A minibinder against V-type proton ATPase subunit F

A tyrosine sits on a loop at one side of this binding site, which is otherwise made largely of leucines, isoleucines and other nonpolar residues, with a scattering of charges. The site belongs to subunit F of the eukaryotic V-type proton ATPase, and the binder is a 63-residue miniprotein that lays two helices across it.

Target sequence: MAEKRTLIAVIADEDTTTGLLLAGIGQITPETQEKNFFVYQEGKTTKEEITDKFNHFTEERDDIAILLINQHIAENIRARVDSFTNAFPAILEIPSKDHPYDPEKDSVLKRVRKLFGE

Starting binder: QSKKEIVIEVIDSIYDFYLAVVKGGGNGLTDPILMVFNKFKKSSDSEIVEAAEEAIEEILKNQ

Computed backbone of the complex, before any changes:
């Protein structure tokens, strides 16, 4: 089966997800009614749930080109993010309102830097 | 207003990631990243559109 990776998925807190959805990112795929977003709820969402959604978007879906994930949420599952080495989907770590982006914590960026002598 | 600021910071973060990938010699993510910024251009918020347009312009200059 030919792979078509044209969609953007989101794993983020409520404020970040709402902002991205309003900007047109992470919508529901009309033909399948598949949600291309998962909302992290502080104090409720477990590491297992984050891991399950990460695996769903990166390995079970074959139509996701990019996964946007809040960096502080990615930190909850850093070992899993580090173990994902496929070229696609691209894992892009993004800031949230209360958690600015720190490039020193971005494991995908670190891997790219090491490969090219950074 | 705070959601707009979050989106603009996300755009800047994605652009910084693009620069790091290109500096490392990779260009396989350029088209997917342009797709993301083009989706942001469809926003009704003019500041979000401007940020996305600036990122796209900078990417095209680096080609």
């Amino acid at each position: 089966m030919a792979e078509k990776r044209t969609l953007i998925a989101v794993i983020a807190d409520e404020d970040t997800t709402t902002g991205l959805l309003l900007a047109g990112i992470g919508q529901i795929t009309p033909e399948t009614q598949e949600k291309n977003f998962f909302v992290y709820q502080e104090g409720k969402t477990t590491k297992e749930e984050i891991t399950d959604k990460f695996n769903h978007f990166t390995e079970e879906r074959d139509d996701i080109a990019i996964l946007l994930i809040n960096q502080h949420i990615a930190e909850n599952i850093r070992a899993r993010v580090d173990s994902f080495t496929n070229a696609f989907p691209a894992i892009l770590e993004i800031p949230s309102k209360d958690h600015p982006y720190d490039p020193e914590k971005d494991s995908v960026l670190k891997r790219v830097r090491k490969l090219f002598g950074e | 207003q705070s959601k707009k600021e979050i989106v603009i910071e996300v755009i800047d973060s994605i652009y910084d990631f693009y620069l790091a990938v290109v500096k490392g010699g990779g260009n396989g993510l350029t088209d997917p990243i342009l797709m993301v910024f083009n989706k942001f251009k469809k926003s009704s918020d003019s500041e979000i559109v401007e940020a996305a347009e600036e990122a796209i312009e900078e990417i095209l200059k680096n080609q």

Every structure and every change in binding described here comes from computation, and none from measurement. Each candidate is made from the working design, the best so far, and compared with it. All substitutions are in the binder.

Binder V7, in the first helix, rests against target G19. Does V7F help or harm binding?

Prediction: It harms, and the candidate has no reliable bound pose. A glycine in a target helix lets a neighbour approach closely, so a phenyl ring probably needs more room than the valine's place offers.

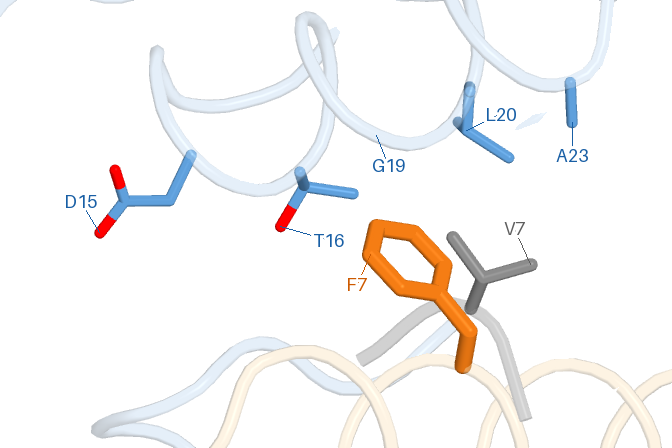
V7F near target G19, L20 and A23, with the old side chain gray, the new one orange and target residues blue. Dashes in these pictures mark polar contacts in a single prediction; a bond that most other predictions lack is treated as absent in the text.

Binder L29, in the second helix, lies against target F88 and A90. Is L29W a gain, a loss or neutral for binding?

Prediction: Neutral. The tryptophan keeps A90 and reaches target V108 in place of F88, which binder P32 also leaves. The larger ring seems to trade one nonpolar contact for another, and the working design keeps leucine.

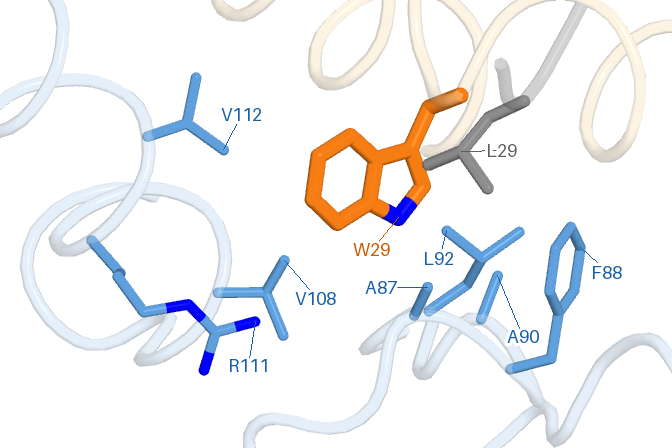
L29W among target F88, A90, L92 and V108.

Binder A20, in the first helix, touches target L109, while F40, in the second, covers target L20, A23 and I25. Would you expect A20M with F40W to destabilise the complex?

Prediction: Yes, the complex is likely destabilised, and no convincing pose emerges. Both substitutions add bulk where the surfaces already meet. Crowding is plausible, but it cannot be pinned on either one.

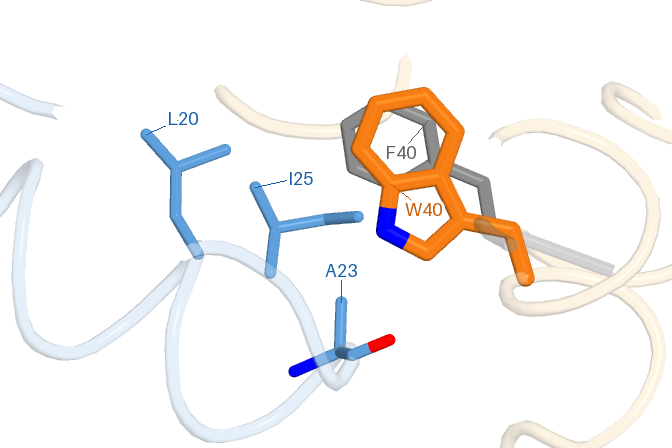
F40W beside target L20, A23 and I25.

Binder I6, in the first helix, contacts target D15, T16 and K97, and F40 still covers its nonpolar patch. What affinity change is expected for I6V with F40A?

Prediction: None to speak of. The valine retains T16 and K97, the alanine only grazes A23 and I25, and binder K39 slips off I25. Losing a whole ring at so little apparent cost suggests that position 40 need not be large, although the paired change could mask an effect. Neither substitution is kept.

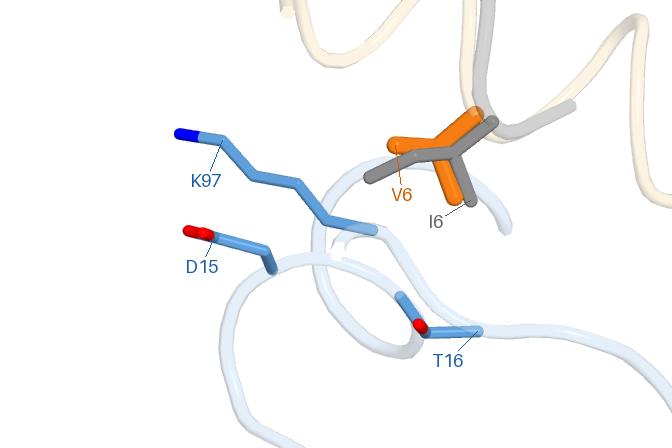
I6V with target D15, T16 and K97.

Binder I14, midway along the first helix, leans on target L92 in a strand. Is I14T predicted to be the better binder?

Prediction: No, it is predicted worse, with no dependable pose. Threonine is branched like isoleucine but smaller and polar. It probably fills the space less well while burying a hydroxyl against a surface that cannot satisfy it.

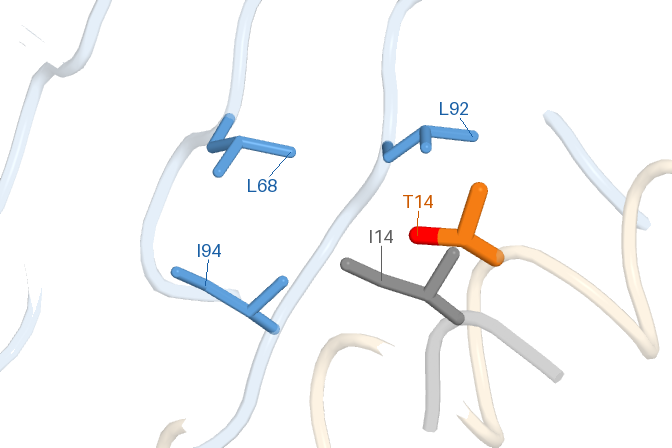
I14T facing target L68, L92 and I94.

In the first helix, binder E9 only brushes target P95, and F17 sits against target L92, V108 and L109. Does E9D with F17K help or hurt?

Prediction: It helps, by a large margin. The lysine keeps L92 and L109 while adding a hydrogen bond to target Y101 and a salt bridge to target D106. Nearby, binder S13 gains Y101 and I14 gains I94, while L29 moves from A90 to L92 and P32 leaves F88. Lysine appears to suit this border, with its carbon chain on the leucines and its charged tip among polar partners. D9 still only brushes P95, so K17 is the likelier cause, though it is not tested alone. Both substitutions enter the working design.

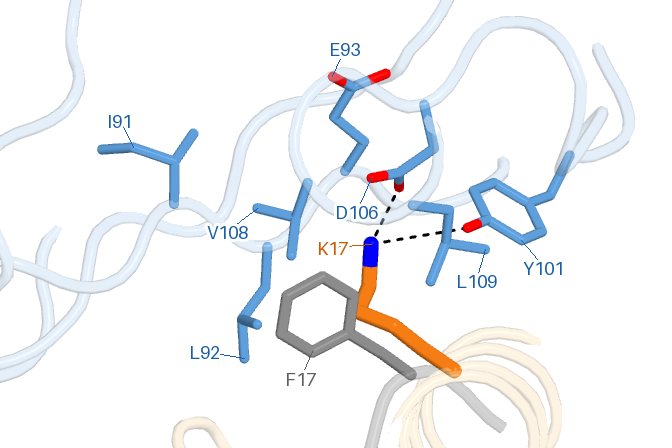
F17K among target L92, Y101, D106, V108 and L109.

Binder I33, in the second helix, now also touches target L92. Does I33R help or harm binding?

Prediction: It harms, severely. The arginine still reaches L92, but binder L29 loses that contact. Binder S13 and K17 both let go of Y101, although K17 lies closer against D106. A long charged side chain in this nonpolar spot probably unsettles the arrangement around it.

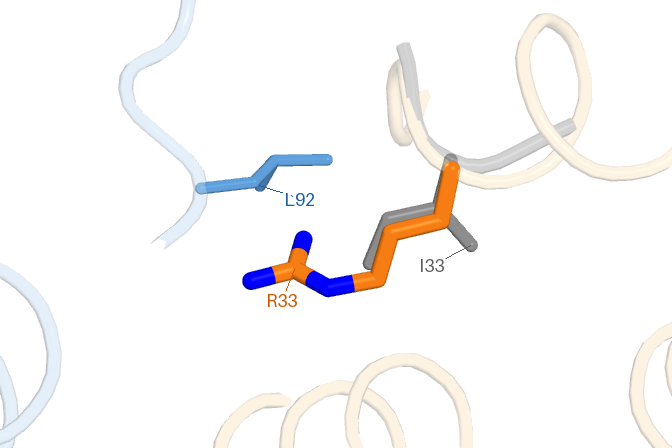
I33R next to target L92.

Binder K3, at the start of the first helix, lies against target D15 and T18 and forms a salt bridge with D15. Is K3L a gain, a loss or neutral?

Prediction: A loss. Leucine touches the same two residues but cannot pair with the aspartate, and binder I33 also comes away from L92. The missing charge is the simplest explanation.

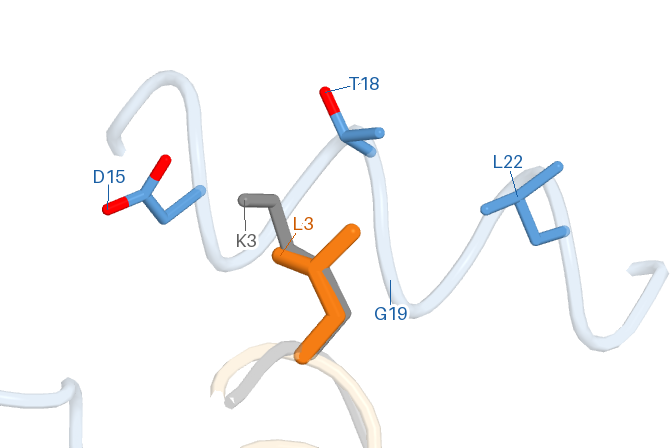
K3L near target D15 and T18.

Binder K39, in the second helix, stretches over target I8 and I25, and S43, in the following loop, touches target A23. Would you expect K39R with S43A to destabilise the complex?

Prediction: Yes, the complex is likely much less stable, and no trustworthy pose is found. Both changes look mild. Arginine's broad tip might fit poorly, or the serine hydroxyl might support the loop, but there are no contacts to decide between these ideas.

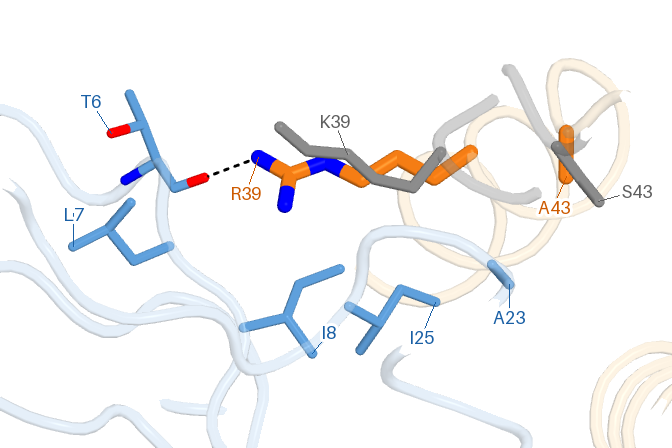
K39R and S43A with target I8, A23 and I25.

Binder D9 makes glancing contact with target P95, and F40 covers target L20, A23 and I25. What affinity change is expected for D9H with F40W?

Prediction: A large decrease. The histidine settles against P95, the tryptophan keeps all three partners, and only the contact between binder S43 and A23 disappears, which hardly explains so big a drop. Both candidates carrying F40W have fared poorly, making its bulk a suspect, but each has a second substitution.

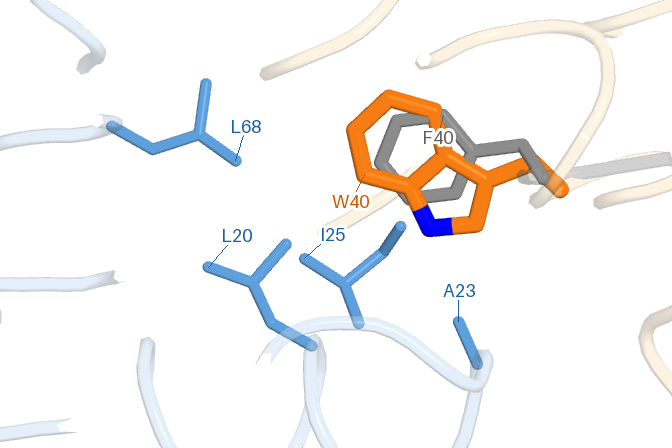
F40W with target L20, A23, I25 and L68.

Binder K17 touches target L92 and L109 and bonds to Y101 and D106. Binder G24, at the end of the first helix, scarcely reaches target V112 and F116. Is K17W with G24W predicted to be the better binder?

Prediction: No, it is predicted far worse. W24 does cover V112 and F116, and W17 lies on L92, V108 and L109, just as the original phenylalanine did. However, the hydrogen bond and salt bridge at 17 are gone, and binder L29 loses L92 and V108. This fits the idea that position 17 needs its charged tip, though W24 may share the blame.

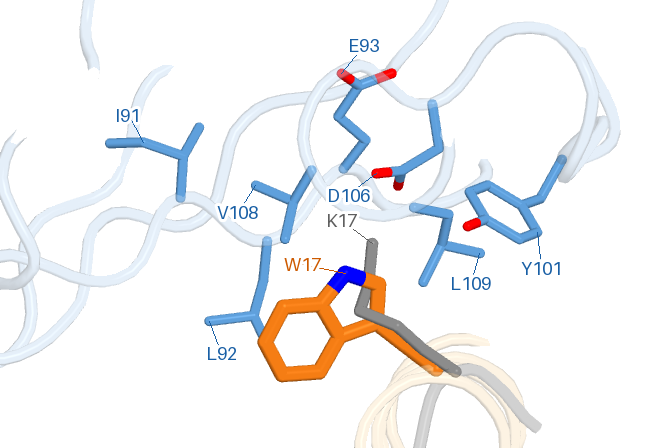
K17W among target L92, Y101, D106, V108 and L109.

Binder S13, in the first helix, touches target P95 and Y101. Does S13T help or hurt?

Prediction: It helps. Threonine keeps both partners, and binder D9 now rests more firmly on P95. The extra methyl group probably fills a little space beside the proline and tyrosine rings without sacrificing the hydroxyl. T13 joins the working design.

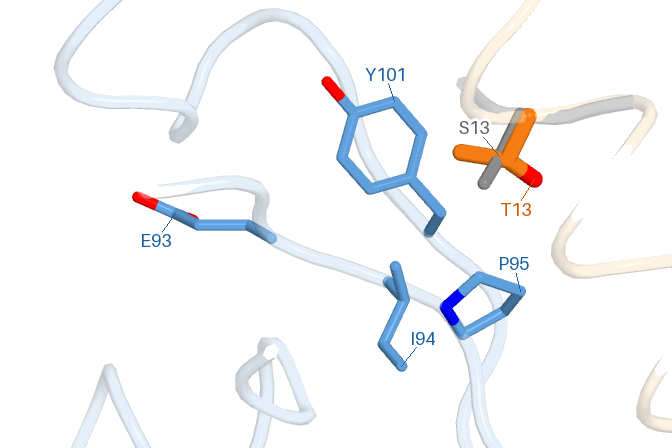
S13T beside target P95 and Y101.

Binder N38, in the second helix, has no lasting contact with the target, while S43 touches target A23. Does N38W with S43A help or harm binding?

Prediction: It harms, greatly, and the pose becomes uncertain. This is the second steep fall involving S43A, which hints that the serine matters. A large nonpolar ring at an apparently exposed position could also be responsible.

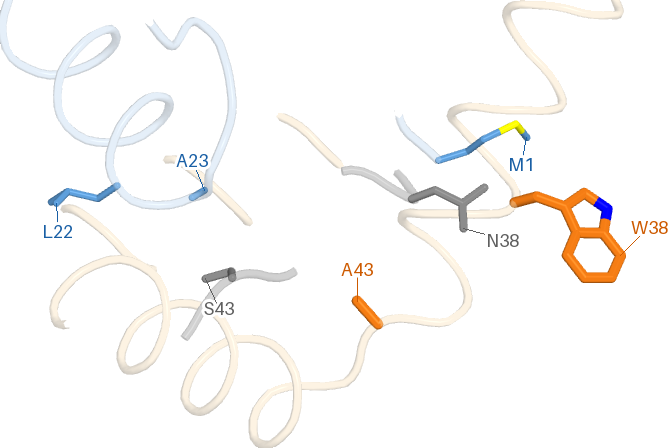
N38W and S43A, laid onto the working design's pose, near target M1, L22 and A23.

Binder N38 again starts without a regular partner on the target. Is N38R a gain, a loss or neutral?

Prediction: Neutral. Arginine finds no lasting partner either, and binder L29 drifts off target V108. One polar residue probably serves as well as another here, and asparagine stays.

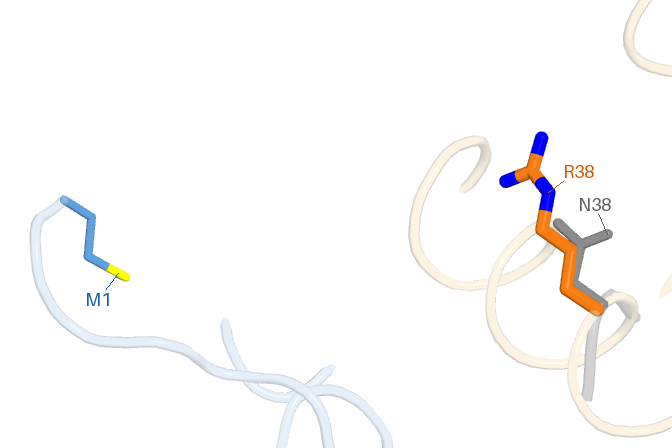
N38R with target M1.

Binder I14 now contacts target L92 and I94, and F40 covers target L20, A23 and I25. Would you expect I14L with F40L to destabilise the complex?

Prediction: No, the complex is likely stabilised. L14 keeps both strand residues, L40 touches only I25, and binder M35 shifts from target T6 to I8. Unlike threonine, leucine preserves the size and nonpolar character of position 14, and a smaller residue at 40 may let the second helix sit more comfortably. Their shares cannot be separated, and both are carried forward.

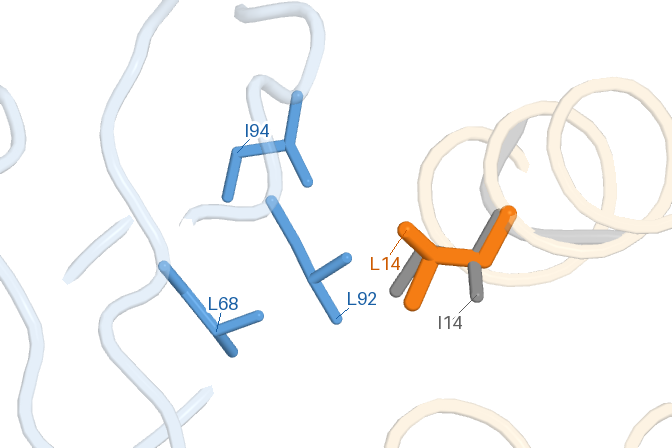
I14L facing target L68, L92 and I94.

Binder G24 hardly meets target V112 and F116, G26 in the loop between the helices has no steady partner, and V36 in the second helix touches target I66. What affinity change is expected for G24K, G26L and V36L together?

Prediction: An increase. K24 and L26 both cover V112 and F116, and K24 adds a salt bridge to target E118. L36 exchanges I66 for target I8, I25 and L68. Binder K17 now lies against Y101 instead of hydrogen bonding to it, while A20 leaves L109 and L29 leaves L92. Covering more nonpolar surface and adding a charge pair probably outweigh those losses, though no single substitution can claim the gain. All three are kept.

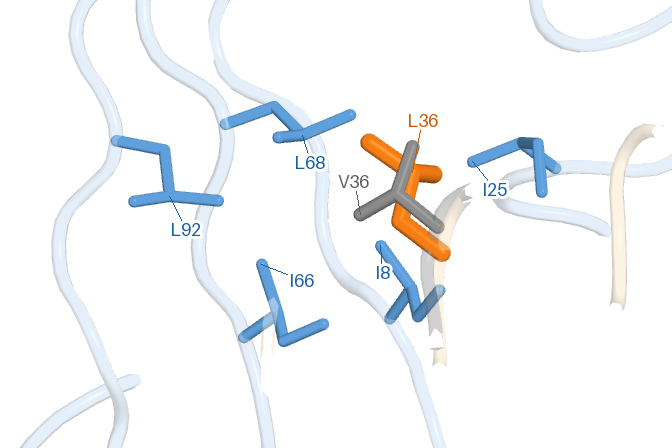
V36L among target I8, I25, I66, L68 and L92.

That candidate is the best overall and is predicted to bind far better than the start. It carries E9D, S13T, I14L, F17K, G24K, G26L, V36L and F40L. In its confidently modelled interface, K17 also hydrogen bonds to the backbone of target E93.

Final binder: QSKKEIVIDVIDTLYDKYLAVVKKGLNGLTDPILMLFNKLKKSSDSEIVEAAEEAIEEILKNQ

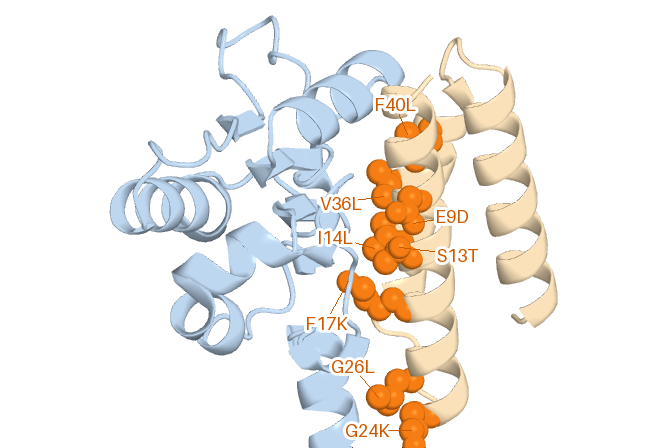
The whole final complex, with the target pale blue, the binder pale orange and the side chains that differ from the start as orange spheres.

For this target, the predictions favor a nonpolar centre bordered by well-placed lysines. Binder K17 pairs with target D106 beside Y101, K3 with D15, and K24 with E118, with the support for K24 coming only from a combined change. The centre takes medium aliphatic side chains: binder L14 on target L92 and I94, L36 and L40 around I25, and L26 on V112 and F116. Threonine suits binder position 13, against target P95 and Y101, and position 7 is best kept compact opposite target G19.

The predictions argue against a ring at binder position 7, threonine at 14, arginine at 33 and removing the charge at 3. Paired substitutions also counsel caution over tryptophan at 17 or 40 and over replacing K39 or S43. Extra bulk appears useful only where there is room for it and where it spares the charge pairs.